The target is a META domain-containing protein from Hymenobacter.

Target sequence: MRIPLLFTTITTAALLGSCATREPAETNQTPATAATPLRGTYWVLHQLGNSAVTTPADSQELYLTLSADSSNSAQGQAGCNRFRGRFTLAANDQLSFSPLMSTKMACPRLALESRYISALEGTTRYQLAGDTLRLLGAPAGTQVVAQFHAGTAPE

Starting binder, a 66-residue minibinder: GRYSPELKARLIREAEDFIRTLKPSESILERYGTRPSYFEHFAELPENLEFFKEIMRILIEQVRSQ

This is the structural model for those sequences.
């Protein structure tokens, strides 16, 4: 006497009828924000090392501008004092500054100014993301030494 | 802060000499943490040269006020 054999495992009906849902459309799908240009932007200092930087009422913002033209001039405000110098760009987001000249007026914020100038002069690389500029220094261009946000130059 | 009378006179003279000749003394450059070759490169930009003239005027005022 035979046994009929036929149990086709139509359990393949577990076939994920919903497998059409596998659109990897969500991974990383926020478009990377186009970076504000490194050159020509009024970069307002927001962080120095691990310390937040705030601008008191009636005080000048601490800022940096890298020239848009081929002069490679750097300029800014460090508190009571303005500064100027030059910068160099190289491959792999390398950025360095010449010695910076400042007006060297005495003022209550001179320690902050000195730290800011030292951070600029210690810079070896940069990162841009959206409206944020990060300057990186030792060791080996890995440590964030300053962070800026794009702003609007006063008149 | 105190400058001796001799130091005051020297700083003022060297600052005034730069404003007139556009040639900085080595002592002025050293005071501002730079060297002749770096300064030459910096001063290739007219705006940077004018900025260093302004720095010299500020130095003269500071020295005279002390």
């Amino acid at each position: 006497m035979r046994i009929p054999l036929l149990f086709t495992t139509i359990t393949t009906a577990a076939l994920l009828g919903s497998c059409a849902t596998r659109e990897p459309a969500e991974t990383n799908q926020t478009p990377a924000t186009a970076a504000t240009p490194l050159r020509g932007t009024y970069w307002v200092l927001h962080q120095l090392g691990n310390s937040a930087v705030t601008t008191p009422a009636d005080s000048q913002e601490l800022y940096l501008t890298l020239s848009a033209d081929s002069s490679n001039s750097a300029q800014g405000q460090a508190g009571c004092n303005r500064f100027r110098g030059r910068f160099t760009l190289a491959a792999n987001d390398q950025l360095s500054f010449s010695p910076l000249m400042s007006t060297k007026m005495a003022c209550p914020r001179l320690a902050l100014e000195s730290r800011y100038i030292s951070a600029l002069e210690g810079t070896t690389r940069y990162q841009l993301a959206g409206d944020t500029l990060r300057l990186l220094g030792a060791p080996a261009g890995t440590q964030v030494v300053a962070q800026f946000h794009a702003g609007t130059a006063p008149e | 802060g105190r400058y001796s009378p001799e130091l005051k006179a020297r700083l003022i003279r060297e600052a005034e000499d730069f404003i007139r000749t556009l040639k900085p003394s080595e002592s002025i450059l050293e005071r501002y943490g730079t060297r002749p070759s770096y300064f030459e490169h910096f001063a290739e930009l007219p705006e940077n040269l004018e900025f260093f003239k302004e720095i010299m005027r500020i130095l003269i005022e500071q020295v005279r006020s002390q």

Nothing here was measured: all structures and effects on binding are a model's predictions.

The first candidate mutates the binder from T to F at position 34 and F to S at position 51. It is predicted to bind far worse than the start. F51, on helix 4, lies across the target's R82, F83, R84, M101, S102 and T103, while loop residue T34 touches M101. The model cannot place the mutant reliably, plausibly because serine leaves that broad patch uncovered.

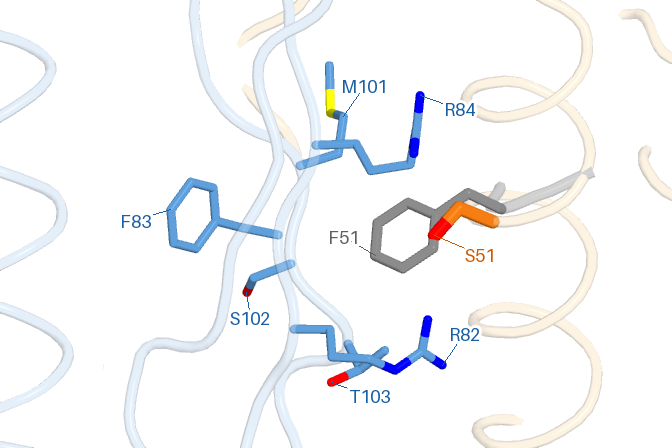
F to S at position 51, overlaid on the earlier pose near target R82 to R84 and M101 to T103, with the old side chain gray, the new one orange and target residues blue. In every panel, a dashed line is a polar contact in that particular model; the description keeps to bonds found in a majority of the models.

The next candidate combines T to I at position 34, E to W at position 44 and Q to W at position 62. The predicted effect is strongly negative, and no dependable pose emerges. Tryptophan cannot keep E44's salt bridge to target R86, and may be too bulky where Q62 hydrogen-bonds to the target's K104 backbone.

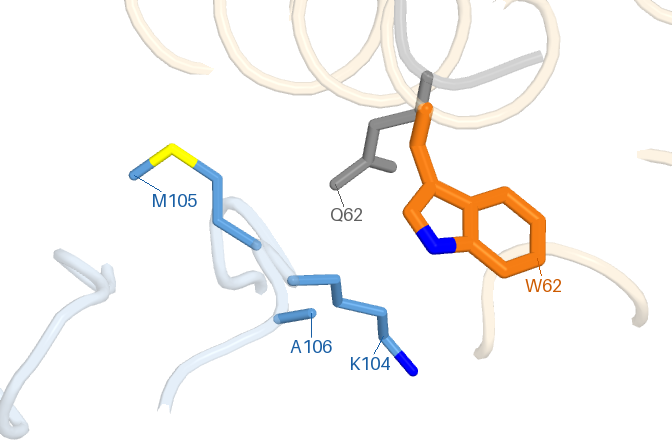
Q to W at position 62, overlaid on the earlier pose beside target K104, M105 and A106.

With H to W at position 41 and I to V at position 55, predicted binding is improved. On helix 3, W41 keeps the histidine's backbone hydrogen bond and packing with target R86, and also reaches T88 and S98. V55 gives up target M101 but retains S102 and T103. The larger ring's wider coverage may explain the gain, though the mutations are not tested separately. Both enter the running best.

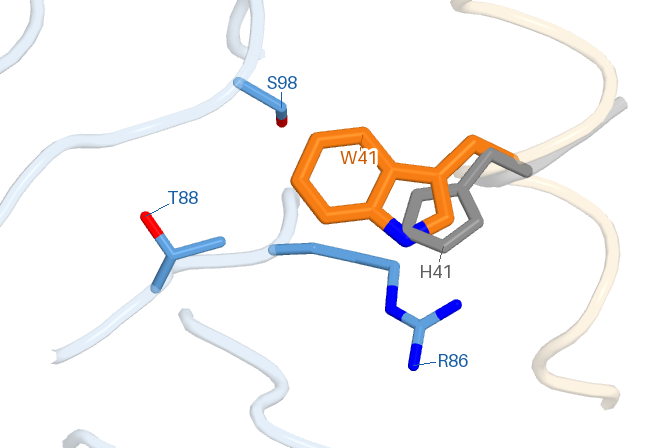
H to W at position 41, with target R86, T88 and S98.

Y to I at position 38 together with E to I at position 47 is predicted to be highly damaging. In the running best, Y38 rests on target P99 and E47 only grazes R84. The candidate has no trustworthy pose, and these modest contacts do not explain why.

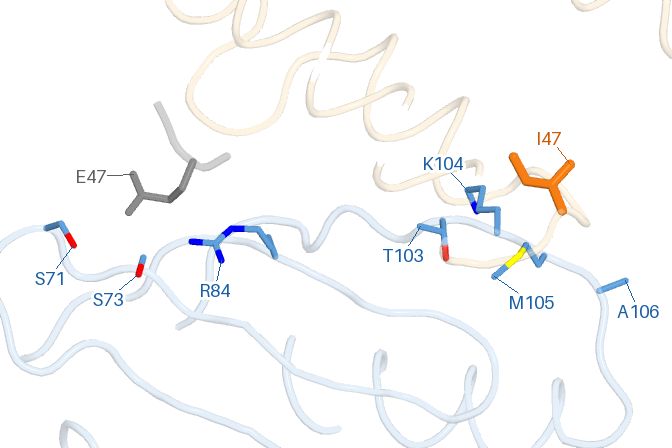
E to I at position 47, overlaid on the earlier pose, with target residues including S71, S73 and R84.

Another candidate carries S to E at position 37, L to D at position 45 and E to I at position 47. It is predicted to stabilize the complex. In the binder's loop, L45 lay against target S71, S73 and R86; D45 instead hydrogen-bonds to S73 and forms a salt bridge with R84, chemistry that seems to suit this polar patch. I47 now leans on R84, and binder N48 gains a hydrogen bond to S73. Position 37 makes no lasting contact either way. All three mutations are carried forward.

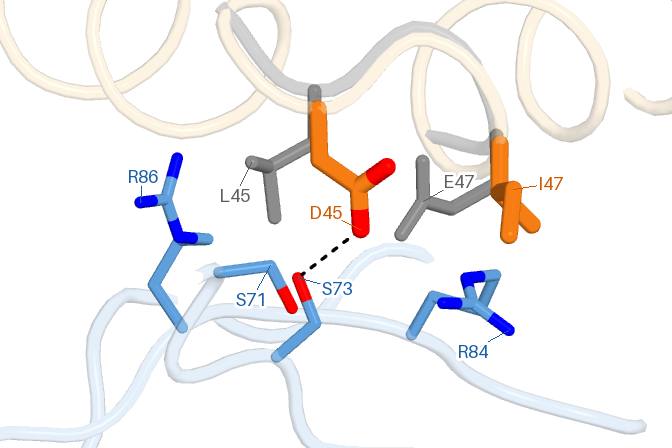
L to D at position 45 and E to I at position 47, with target S71, S73, R84 and R86.

R to L at position 31 plus F to E at position 51 sharply reduces predicted binding and leaves the pose uncertain. R31 only brushes target K104, so the lost phenylalanine is the likelier cause. Despite the target arginines nearby, glutamate probably cannot replace a broad nonpolar ring.

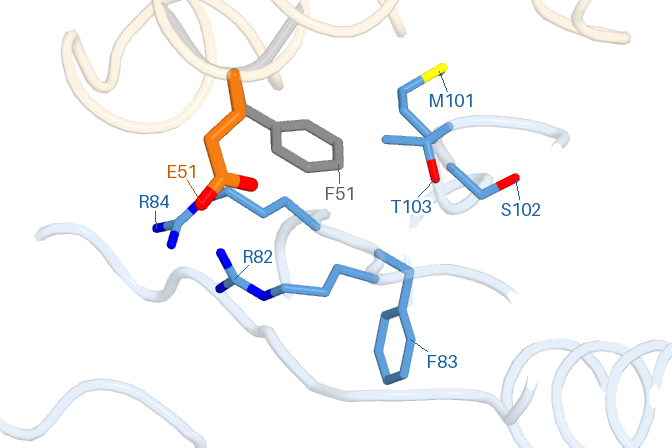
F to E at position 51, overlaid on the earlier pose near target R82 to R84 and M101 to T103.

Mutating I to Q at position 47, F to H at position 51 and Q to M at position 62 is predicted to destabilize the complex greatly. The binder adopts a different pose. Q47 leaves target R84 to hydrogen-bond with Y63 and R82, and H51 touches only R82 and T103, hydrogen-bonding to the latter. M62 loses the bond to the K104 backbone. The new polar contacts apparently do not repay the lost ones.

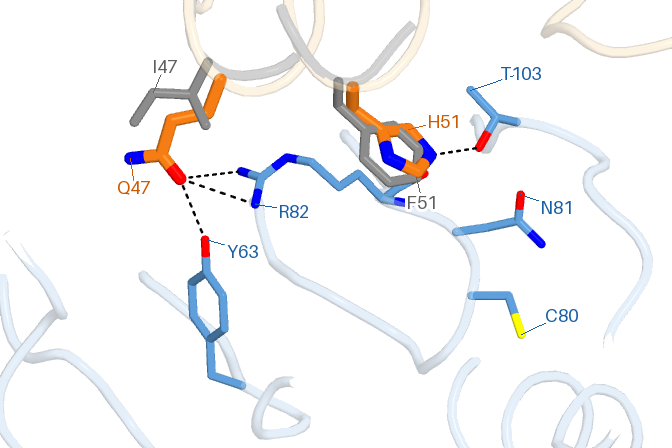
F to H at position 51 and I to Q at position 47, with the old binder overlaid on the new pose near target Y63, R82 and T103.

The candidate with Y to W at position 32, Y to D at position 38 and F to S at position 42 is predicted to bind much worse. No reliable pose is found. Y32 normally lies against target K104, Y38 against P99, and F42 across R84, G85 and M101. Replacing two rings on helix 3 with small polar groups probably strips away too much packing.

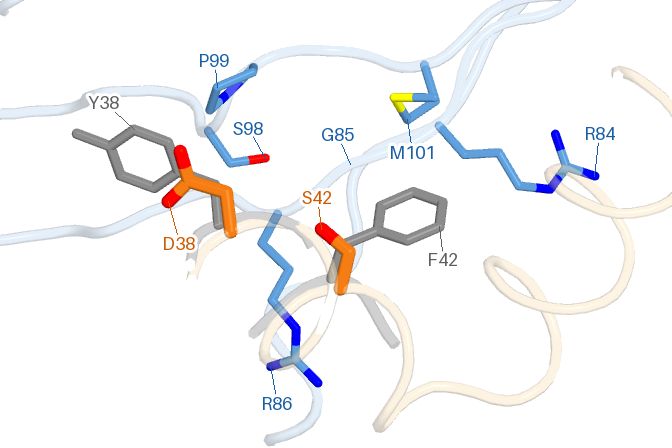
F to S at position 42 and Y to D at position 38, with target R84 to R86, S98, P99 and M101.

For E to A at position 44, F to L at position 52 and I to V at position 58, the predicted effect is strongly negative. L52 still touches target M101, and V58 still touches T103 and M105, but A44 loses the salt bridge to R86. W41's backbone bond to R86, D45's salt bridge to R84 and T34's contact with M101 also disappear. Binder Y38 and F39 gain contact with M101, and Y38 bonds to the P99 backbone. The weakened hold on both arginines may outweigh these gains.

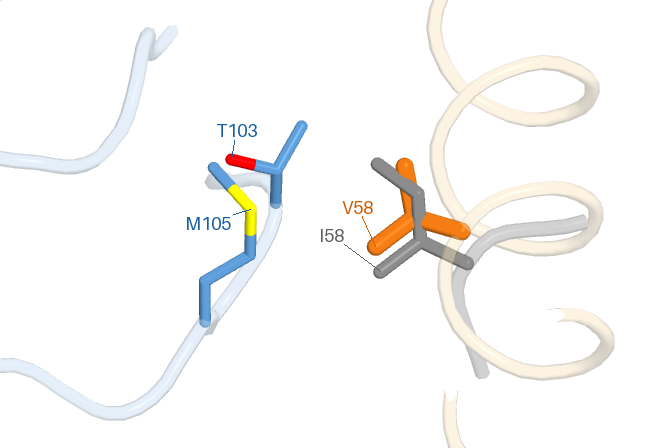
I to V at position 58, with target T103 and M105.

Y to L at position 32, N to E at position 48 and V to H at position 55 are together predicted to be very damaging. The model finds no convincing pose. N48 hydrogen-bonds to target S73 and R84, and the longer glutamate may not fit there. Leucine may also cover target K104 less well, and histidine may crowd S102 and T103.

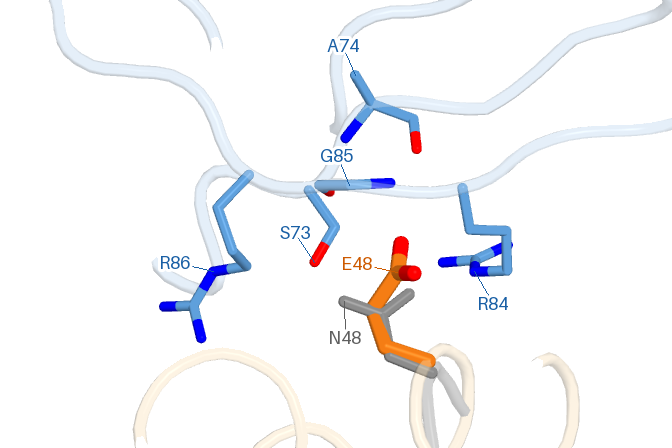
N to E at position 48, overlaid on the earlier pose near target S73 and R84 to R86.

Predicted binding is greatly reduced by I to A at position 47 with N to Q at position 48. A47 scarcely reaches target R84, and Q48 trades the bonds to S73 and R84 for one to the G85 backbone. D45's salt bridge to R84 goes too, while binder R31 gains a backbone bond to K104. This suggests that positions 45, 47 and 48 hold R84 together.

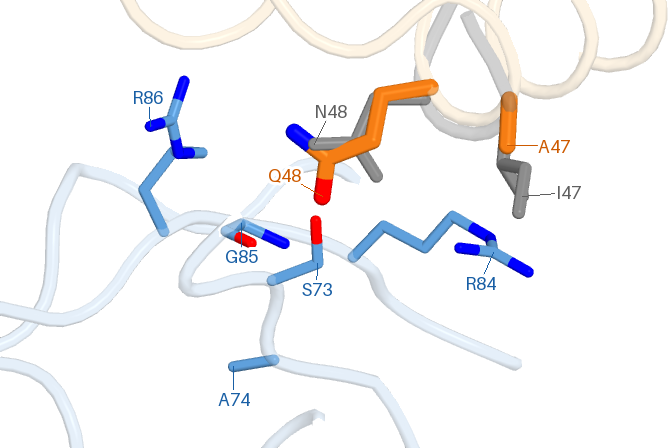
N to Q at position 48 and I to A at position 47, with target S73 and R84 to R86.

A candidate with I to M at position 47 and F to Y at position 51 is predicted to bind far worse, and cannot be placed with confidence. Both mutations look mild, but tyrosine's hydroxyl may not fit where F51 meets the target, and flexible methionine may support target R84 less well.

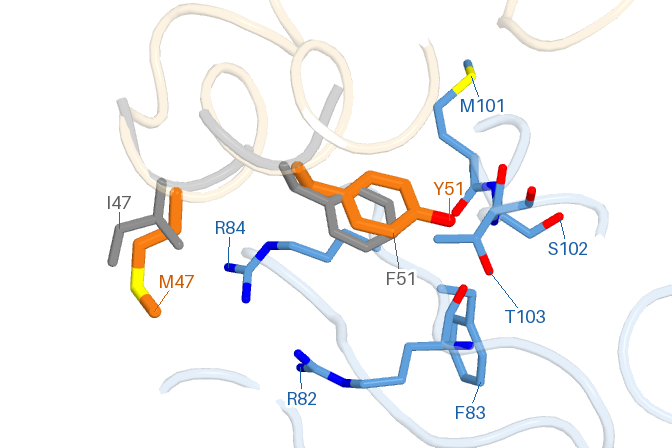
F to Y at position 51 and I to M at position 47, overlaid on the earlier pose near target R82 to R84 and M101 to T103.

T to F at position 34, V to S at position 55 and Q to E at position 62 are predicted to destabilize the complex severely. F34 keeps contact with target M101, which binder Y32 now also touches. S55 loses valine's packing on S102 and T103, and E62 lacks the amide hydrogen that presumably bonded to the K104 backbone. N48 also lets go of S73, and F51 of S102, suggesting that helix 4 loosens.

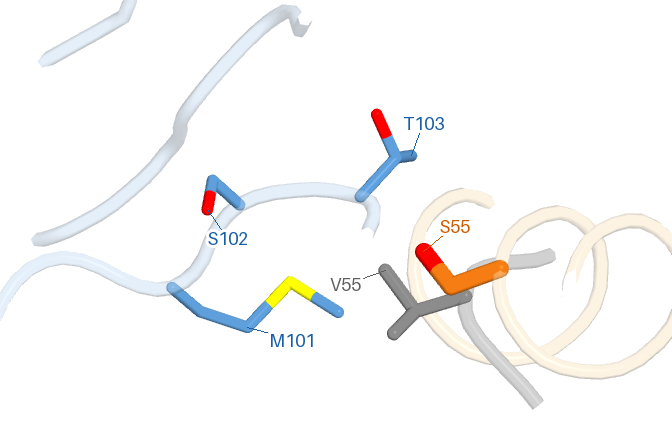
V to S at position 55, with target M101, S102 and T103.

Pairing Y to W at position 32 with N to E at position 48 has a large negative predicted effect, with no reliable pose. Y32's packing on target K104 and N48's bonds to S73 and R84 are both at stake. Each mutation has appeared in another poorly rated candidate, but never alone, so either could be responsible.

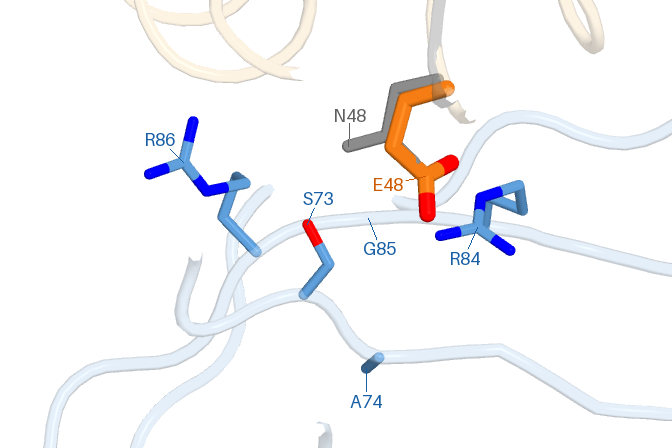
N to E at position 48, overlaid on the earlier pose with target S73, A74 and R84 to R86.

With T to V at position 34 and I to Q at position 47, the binder is predicted to bind worse. V34 touches target M101 as threonine did, whereas Q47 only skims R84. Losing isoleucine's packing against the arginine is the more apparent cost.

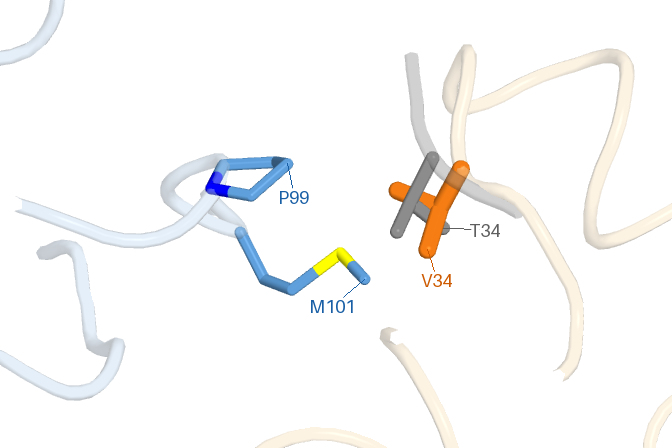
T to V at position 34, with target P99 and M101.

Y to I at position 38 combined with I to V at position 58 is predicted to be advantageous. I38 stays on target P99 and V58 on T103 and M105, while F51 loses contact with T103, so the contacts do not explain the gain. Both mutations appeared earlier in much poorer candidates, which suggests that their effect depends on accompanying changes. Both join the running best.

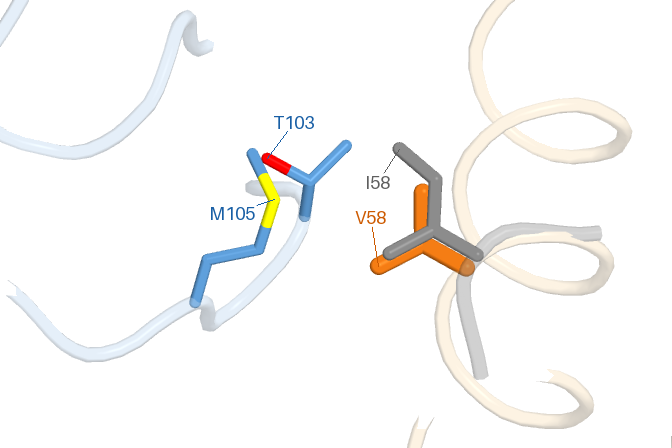
I to V at position 58, beside target T103 and M105.

This is the best design overall, with a confidently modelled interface and far better predicted binding than the start. It carries E37, I38, W41, D45, I47, V55 and V58.

Final sequence: GRYSPELKARLIREAEDFIRTLKPSESILERYGTRPEIFEWFAEDPINLEFFKEVMRVLIEQVRSQ

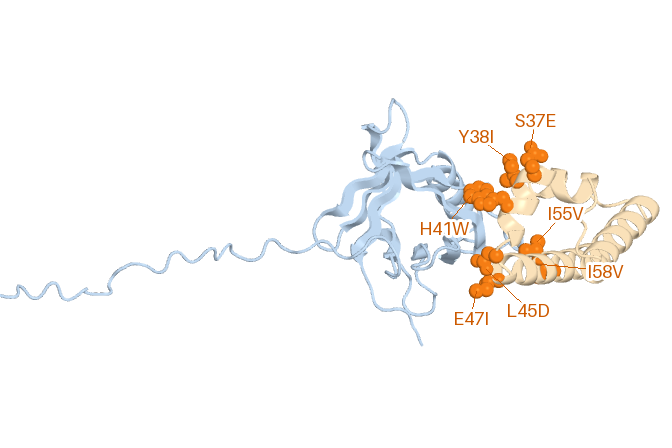
The final complex, with the target pale blue, the binder pale orange and side chains that differ from the start as orange spheres.

The predictions favor nonpolar cover over the target's strand residues R82 to G85 and its loop from P99 to M105. Binder F51 and F42 provide the broadest cover, supported by F52 on M101, I38 on P99, Y32 on K104 and compact valines at 55 and 58. Around target S73 and R84, they favor short polar side chains, D45 and N48, beside a branched nonpolar I47. They also favor a large ring at 41 against target R86, and glutamine at 62 to bond with the K104 backbone.

The changes to avoid are polar replacements for F42, F51 or V55, longer side chains at 48, and loss of I47, E44 or Q62. Even tyrosine at 51 appears risky. Every candidate carries several mutations, so these preferences are inferred from combinations.